# Reviewing a nanobody against a Paracoccaceae acetyltransferase

An aspartate in the middle of an acidic loop marked this site on an acetyltransferase from Paracoccaceae. Beside it lay a nonpolar patch of leucine and cysteine side chains, along with an arginine near the start of the chain.

Target sequence: MRTLRRADAADIDALVRIRGAVRENRLRDRLSVSRADYDWFIAQGRVWLCDLGGQVAGFSAGDPRDGTIWALFVDPDCEGLGLGAELLARAVDDLRADGHHAAQLSTDPGTKAARLYRKLGWQEVGPTAEGELEFRLTL

The binder was a nanobody of 116 residues, with the binding loops CDR1, CDR2 and CDR3.

Starting sequence: QVQLVESGGGLVQPGGRLRLSCAASGFTSSIKLMQWYRQSPGTERELVAAILIRTDYTDYGDSVKGRFTISRDNAKTTVYLEMNSLKPEDTATYYCSARQDGETYWGRGTQVTVSS

The predicted pose of the binder on its target:
Amino acid sequence: MRTLRRADAADIDALVRIRGAVRENRLRDRLSVSRADYDWFIAQGRVWLCDLGGQVAGFSAGDPRDGTIWALFVDPDCEGLGLGAELLARAVDDLRADGHHAAQLSTDPGTKAARLYRKLGWQEVGPTAEGELEFRLTL
Amino acid sequence: QVQLVESGGGLVQPGGRLRLSCAASGFTSSIKLMQWYRQSPGTERELVAAILIRTDYTDYGDSVKGRFTISRDNAKTTVYLEMNSLKPEDTATYYCSARQDGETYWGRGTQVTVSS
């Protein structure tokens, strides 16, 4: 059974594992996302995850402070099942409910993620100073 | 070295049934996701069924839900597609795919023809 649910603290190890497994993530597990970051977003009720018959397969979170998508990750072994779009929609719904007028995110150019955002109607607004593509969705 | 070999296709009358098999070999680590796709001439491949090997989670395309069942053997090296209540619209080449370590592998396909 596919279940989309809010994450709790017991899920953090799975979220860390999935984030570390994503090939497009160039952070190499040594960048500054800490357990306290997961704790904070979970405490805000912001982390959505998808469970596939007992396996956590992906997660997302919108940042209520600034309207960005803080996380959107799908386990590479579970790609092809439409999980990214479902998880993104849930994070966007949270930001809309917060009263944000736009959602924002950035990603590497030419990735599957960039193609997904274009397909879902996000507006490409140009590169960041770090060379990523920035996308915006009017809410 | 990696191979996916489909079998079990053929000609069948409307309302009939078939069982497809997909035997996987040559994989050096565990396969995580196996799928059946189908394609008719002039169309894109469409997802028919998927099974996540670790949990037995299954998913189906809308047009086959309730009529087709994906399953696997205990060794996790063969997946099956039980096709019931076959319709002429199910006529297609059926392809098996396997996902391992972020890569997708395809079989050569087996033909299913549903005709009176």

All structures and binding effects here came from computation, and experiments might show something different. Each candidate was made from the best design so far, the incumbent, and compared with it. Residues were numbered sequentially along each chain, not by an antibody scheme.

## 1. Lys32→Arg/Leu33→Arg/Arg99→Tyr

With Lys32→Arg/Leu33→Arg in CDR1 and Arg99→Tyr in CDR3, predicted affinity fell sharply. In the starting binder, Lys32 formed a salt bridge with target Asp77, Leu33 rested against target Leu81, and Arg99 paired with target Glu79 while hydrogen-bonding to the backbone of target Pro76.

The candidate could not be placed reliably, so its contacts were unknown. A charge beside a leucine and the loss of the partner for Glu79 were both plausible costs. The starting design remained the incumbent.

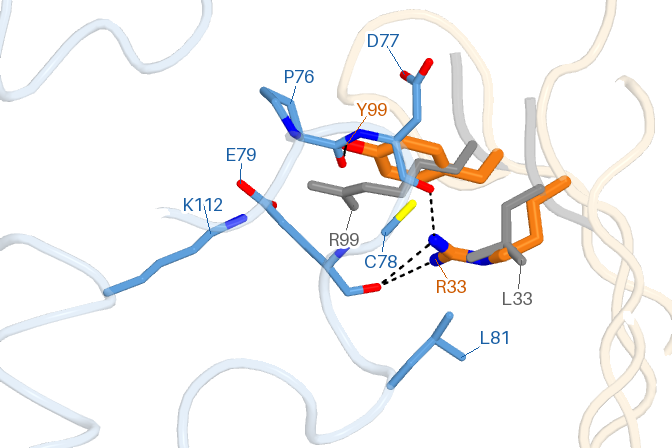
Arg99→Tyr and Leu33→Arg near target Pro76, Glu79 and Leu81, with old side chains gray, new ones orange and target residues blue. The close-ups each come from a single predicted structure, whose polar contacts are dashed; a bond that most other predictions lack is treated as absent in the text.

## 2. Tyr57→Glu/Asp59→Tyr

The CDR2 pair Tyr57→Glu/Asp59→Tyr was predicted to bind far more weakly. Binder Tyr57 had lain against target Met1, Arg2 and Leu52 and hydrogen-bonded to Arg2, which also formed a salt bridge with binder Asp59.

No dependable pose emerged. An acid and an aromatic ring were both still present, suggesting that their placement mattered.

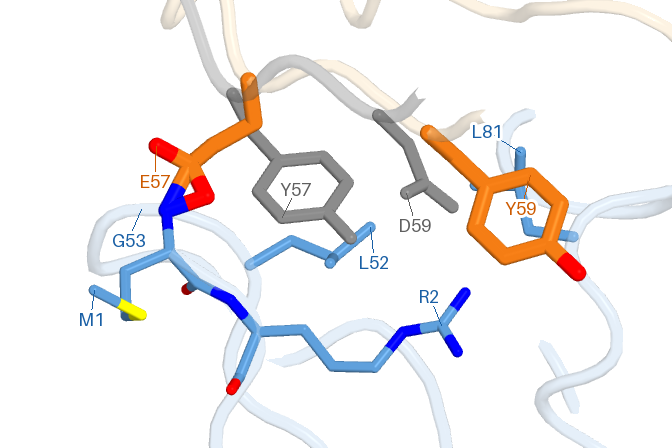
Tyr57→Glu/Asp59→Tyr beside target Met1, Arg2 and Leu52.

## 3. Tyr57→Ile

On its own, Tyr57→Ile was expected to reduce affinity greatly. Isoleucine kept the position hydrophobic, but had neither the flat ring that covered target Met1, Arg2 and Leu52 nor a hydroxyl to offer Arg2. The binding mode became uncertain, so nonpolar bulk alone seemed insufficient here.

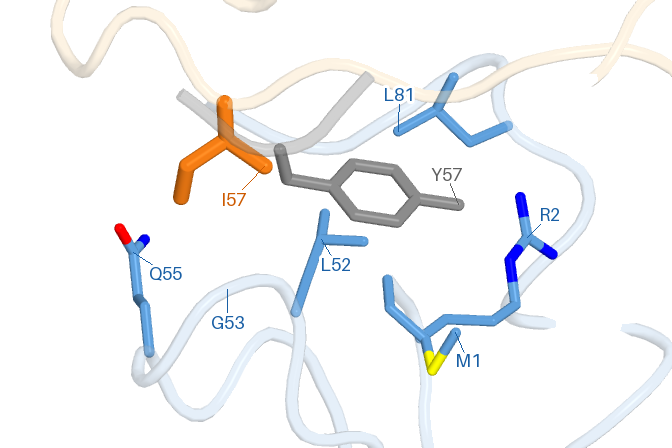
Tyr57→Ile among target Met1, Arg2, Leu52 and Gly53.

## 4. Ala50→Met

Predicted affinity fell steeply with Ala50→Met in CDR2. The alanine had only grazed target Leu81, and the methionine variant yielded no trustworthy complex. A light contact need not mean spare room, and the longer side chain may have crowded the target or neighboring binder residues.

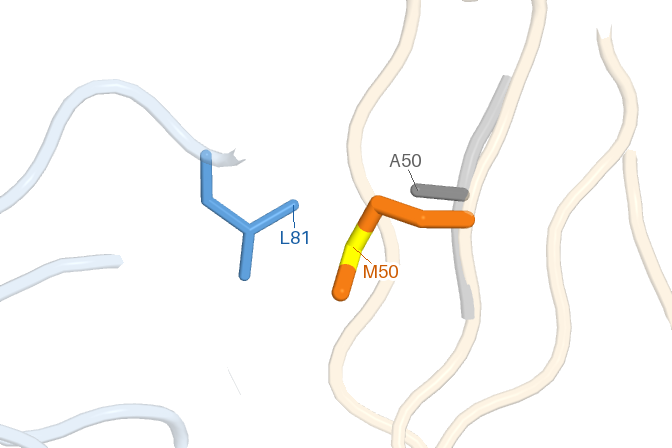
Ala50→Met next to target Leu81.

## 5. Lys32→Arg/Leu33→Met

The candidate carrying Lys32→Arg/Leu33→Met in CDR1 was predicted to bind more tightly and became the incumbent. Binder Arg32 kept the salt bridge to target Asp77, while Met33 retained target Leu81 and also reached target Cys78. Elsewhere, binder Gly102 gained a backbone hydrogen bond to Asp77, and binder Leu52 lost contact with Cys78.

Flexible, nonpolar methionine plausibly suited this patch, although neither swap was tested alone. Because Arg32 was tolerated here, the loss in candidate 1 more likely came from its other swaps.

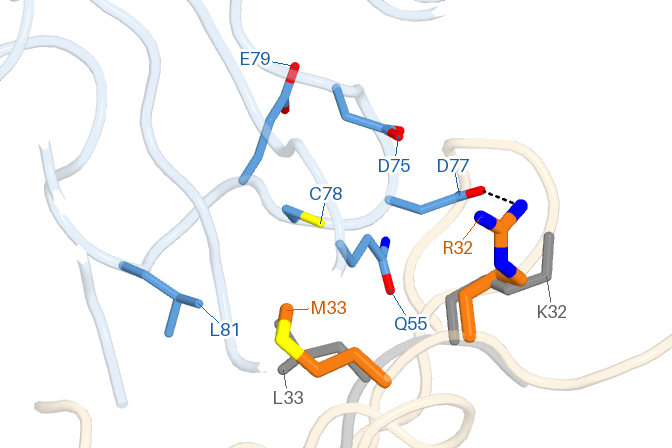
Leu33→Met and Lys32→Arg with target Asp77, Cys78 and Leu81.

## 6. Arg54→Glu

Predicted affinity rose with the CDR2 charge reversal Arg54→Glu, which was carried forward. Binder Arg54 had contacted target Gln55 in the starting design, but had no lasting partner in the incumbent, and glutamate found none either.

The changes appeared elsewhere. Binder Arg32 added a salt bridge to target Asp75 while approaching the positive target Arg17, and binder Arg99 no longer sat near target Lys112. The altered charge may have shifted how the binder settled, but no direct contact explained the gain.

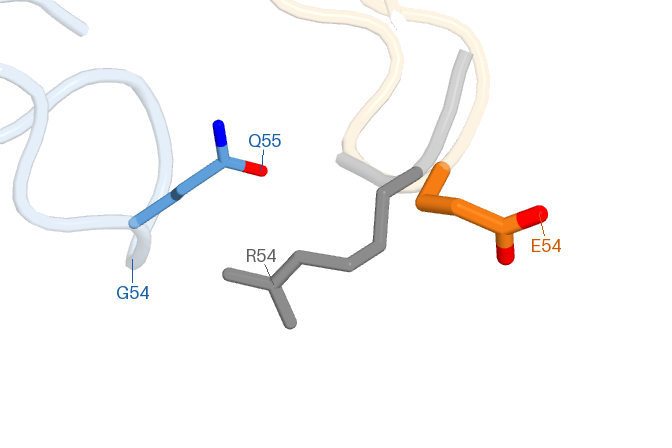
Arg54→Glu near target Gly54 and Gln55.

## 7. Gln100→Ala/Asp101→Ser

Gln100→Ala/Asp101→Ser in CDR3 left predicted affinity about the same, and the incumbent stayed. Binder position 100 only brushed target Asp77 with either side chain. At position 101, a backbone hydrogen bond to Asp77 gave way to a glancing contact. Neither original side chain appeared essential.

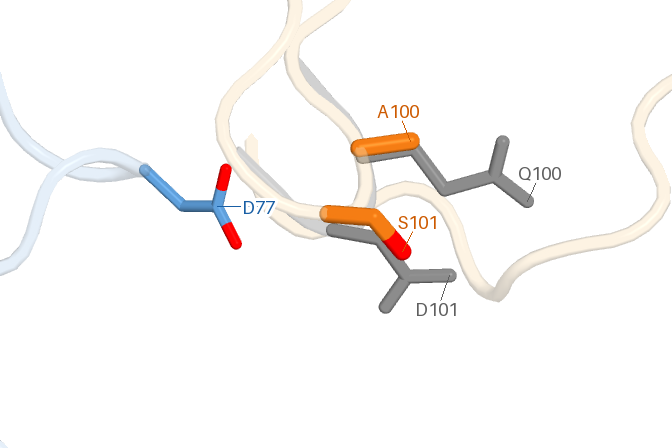
Asp101→Ser and Gln100→Ala beside target Asp77.

## 8. Asp56→Gly/Thr58→Ile/Asp101→Ser

The combination Asp56→Gly/Thr58→Ile/Asp101→Ser was predicted to bind about as well as the incumbent and was not kept. CDR2 positions 56 and 58 made no persistent target contact before or after. This time binder Ser101 preserved the backbone hydrogen bond to target Asp77, a reminder that main-chain contacts can survive a change of side chain.

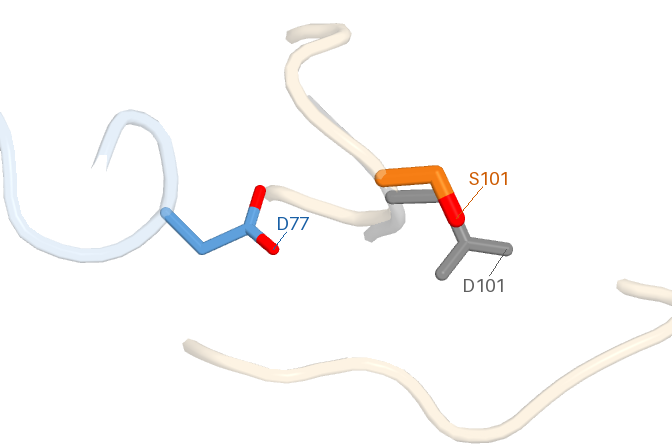
Asp101→Ser with target Asp77.

## 9. Thr58→Ile/Gln100→Ala/Asp101→Ser

Predicted affinity held roughly level with Thr58→Ile/Gln100→Ala/Asp101→Ser, leaving the incumbent in place. Binder Ala100 and Ser101 skimmed target Asp77, without the backbone bond from position 101. The only addition to candidate 7 was Ile58, which, like the threonine, did not engage the target and appeared neutral.

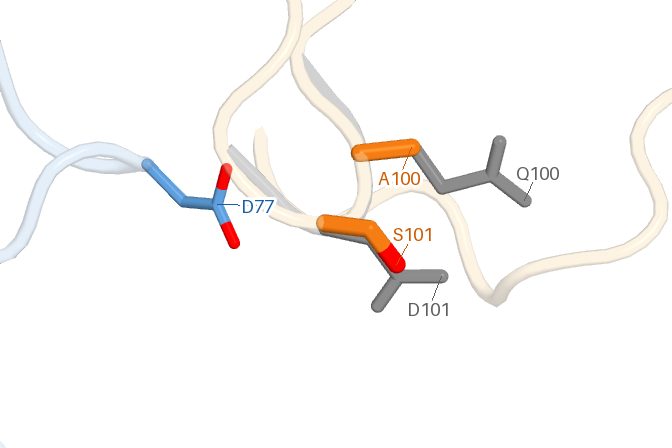
Gln100→Ala and Asp101→Ser near target Asp77.

## 10. Tyr57→His/Arg99→Leu

Tyr57→His/Arg99→Leu, spanning CDR2 and CDR3, was predicted to bind far worse. In the incumbent, binder Arg99 had hydrogen-bonded to the backbones of target Pro76 and Glu79 and paired with the Glu79 carboxylate. A leucine side chain could do none of this, and histidine offered a smaller ring to target Met1, Arg2 and Leu52. With no reliable pose and both sides of the interface altered, the loss could not be assigned to either swap.

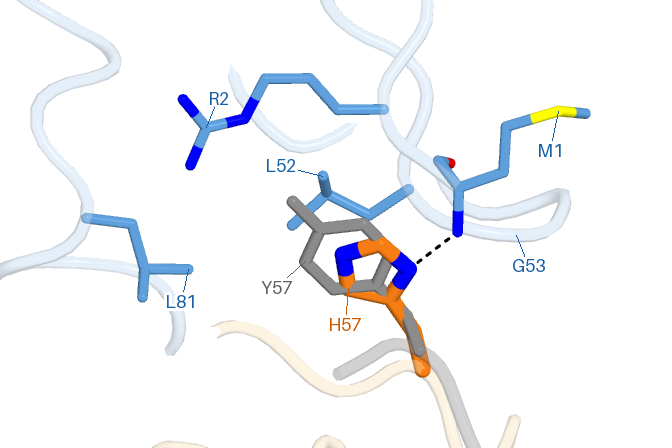
Tyr57→His beside target Met1, Arg2 and Leu52.

## 11. Gln100→Ala/Asp101→Ser/Thr104→Ile

The CDR3 set Gln100→Ala/Asp101→Ser/Thr104→Ile was expected to enhance affinity, and all three swaps entered the incumbent. Binder Ala100 and Ser101 again touched target Asp77 only lightly, with position 101 losing its backbone bond.

Candidate 7 had differed only in lacking Thr104→Ile, which pointed to that swap as the source of the gain in this background. Yet neither threonine nor isoleucine held a target contact, so the interface offered no explanation. An effect on the shape of CDR3 was one possibility.

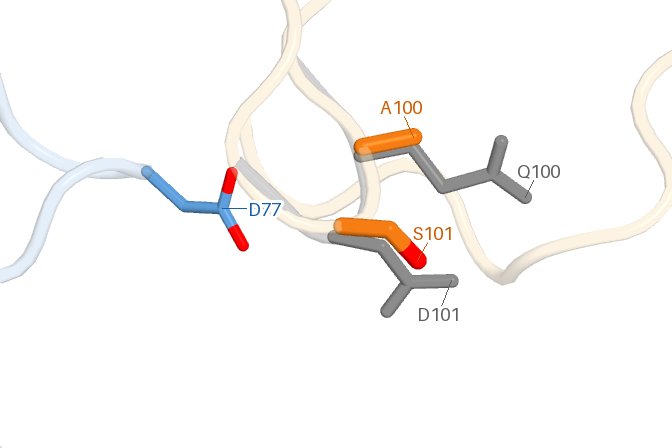
Asp101→Ser and Gln100→Ala alongside target Asp77.

## 12. Thr55→Ser/Gly102→Asn

With Thr55→Ser in CDR2 and Gly102→Asn in CDR3, predicted affinity fell, and both were dropped. Binder Thr55 had hydrogen-bonded to the backbone of target Leu52 and rested on target Gly53, whereas serine made only marginal contacts. Binder Asn102 kept the backbone bond to target Asp77 and added packing against target Pro76.

Threonine's methyl group may have helped hold its hydroxyl in position, though replacing glycine could also have strained CDR3.

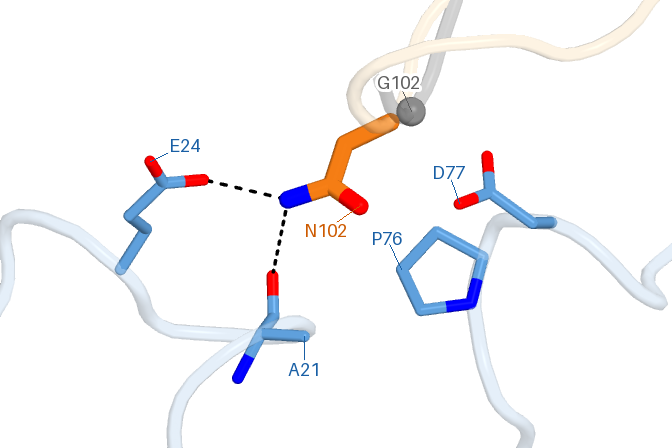
Gly102→Asn with target Ala21, Glu24, Pro76 and Asp77.

## 13. Arg32→Tyr/Asp59→Glu/Gly102→Pro

Arg32→Tyr/Asp59→Glu/Gly102→Pro, one swap in each binding loop, was predicted to bind more weakly and was set aside. Binder Tyr32 still lay against target Asp77 but lacked the salt bridges to it and to Asp75. Binder Pro102, which had no amide hydrogen, lost the backbone bond to Asp77, while Glu59 kept the pairing with target Arg2.

The wider interface shifted too. Binder Leu52 and Thr55 lost their hold on target Leu52, and binder Gln35 and Tyr57 gained hydrogen bonds to the backbones of target Gly80 and Arg2, respectively. These additions apparently did not offset the losses.

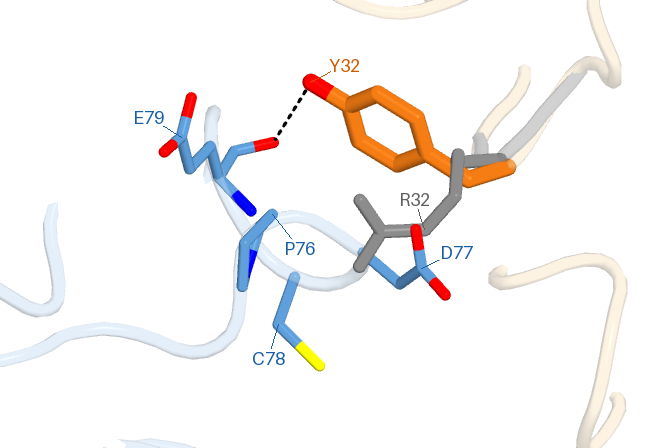
Arg32→Tyr near target Pro76, Asp77, Cys78 and Glu79, with the old binder laid onto the new pose.

## 14. Tyr57→Trp/Glu103→Asp

Tyr57→Trp/Glu103→Asp was expected to reduce affinity, so the incumbent stood. Binder Trp57 spread onto target Gly53 and Leu81 and traded the hydrogen bond to target Arg2 for one to the Met1 backbone. In CDR3, Asp103 formed a salt bridge with target Arg23, where Glu103 had merely grazed target Asp77. Binder Thr55 lost its bond to the target Leu52 backbone.

The larger ring may have displaced its neighbor, but the two swaps were not separated. Broader contact did not translate into tighter predicted binding.

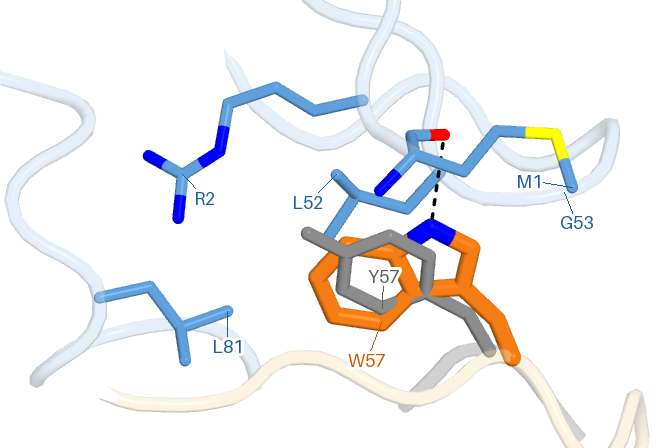
Tyr57→Trp among target Met1, Arg2, Leu52, Gly53 and Leu81.

## 15. Arg32→Asn/Asp59→Trp/Ala100→Arg

Predicted affinity fell with Arg32→Asn/Asp59→Trp/Ala100→Arg, and none was retained. Binder Asn32 hydrogen-bonded to target Gln55 and Asp77 in place of arginine's salt bridges. Binder Trp59 gave up the pairing with target Arg2 to lean on target Leu81 and bond to its backbone. In CDR3, Arg100 scarcely reached Asp77, much like the alanine, and Arg99 lost its packing and backbone bond with target Glu79.

Neutral contacts seemed a poor exchange for matched charges, although no single swap could be blamed.

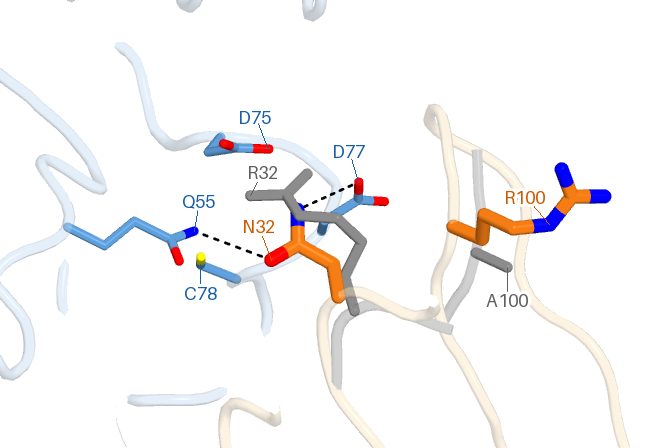
Arg32→Asn and Ala100→Arg with target Gln55, Asp75, Asp77 and Cys78.

## 16. Arg32→Tyr/Tyr57→Leu

The candidate with Arg32→Tyr/Tyr57→Leu was predicted to bind much more weakly. It removed both the CDR1 charge facing target Asp75 and Asp77 and the CDR2 ring beside target Met1, Arg2 and Leu52. Its pose was too uncertain to interpret, but the result agreed with candidate 3, where an aliphatic residue at position 57 alone had caused a large loss.

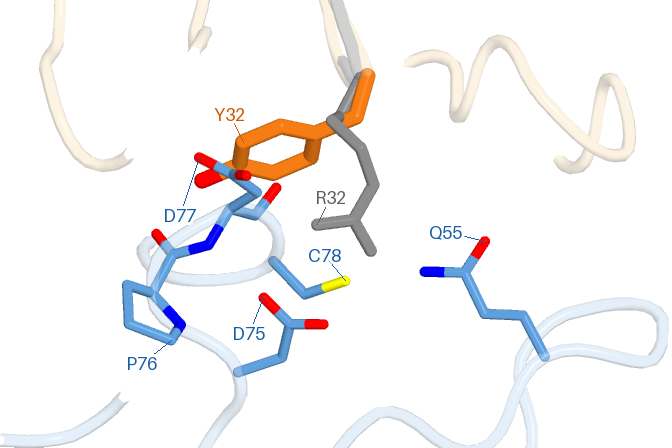
Arg32→Tyr near target Asp75, Pro76 and Asp77, with the variant laid onto the earlier design's pose.

## The best design and what the target favored

Candidate 11 was the best overall and was predicted to bind far better than the start, with moderate confidence in its modelled interface. It carried Lys32→Arg/Leu33→Met/Arg54→Glu/Gln100→Ala/Asp101→Ser/Thr104→Ile.

Final sequence: QVQLVESGGGLVQPGGRLRLSCAASGFTSSIRMMQWYRQSPGTERELVAAILIETDYTDYGDSVKGRFTISRDNAKTTVYLEMNSLKPEDTATYYCSARASGEIYWGRGTQVTVSS

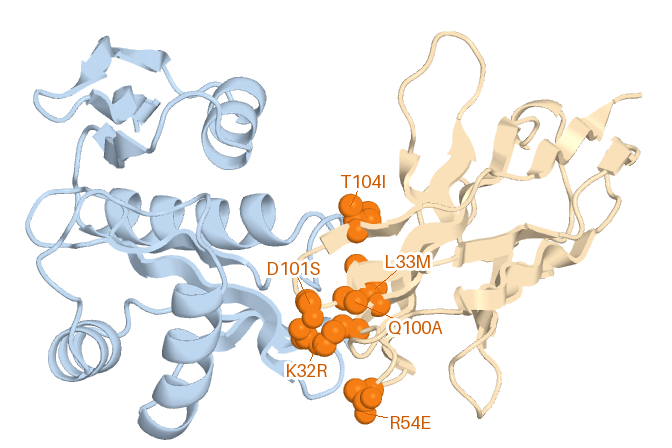
The whole final complex, with the target pale blue, the binder pale orange and side chains that differ from the start as orange spheres.

The predictions favored long, positive binder side chains at the target's acidic loop: Arg32 for Asp75 and Asp77, and Arg99 for Glu79 and the nearby backbone, supported by the main chain of binder Gly102. Over target Cys78 and Leu81, they favored flexible, nonpolar Met33, with binder Ala50 kept small. In CDR2, Leu52 and Thr55 met target Leu52, Asp59 supplied an acid for target Arg2, and Tyr57 provided a ring and hydroxyl that no candidate replacing it matched. Binder Glu54 and Ile104 were also preferred, despite lacking direct contacts.

The clearest things to avoid were an aliphatic residue at binder position 57 and added bulk at 50. Evidence from combined swaps also argued against removing the charges at 32, 59 or 99, placing a charge at 33, trimming Thr55 or replacing Gly102.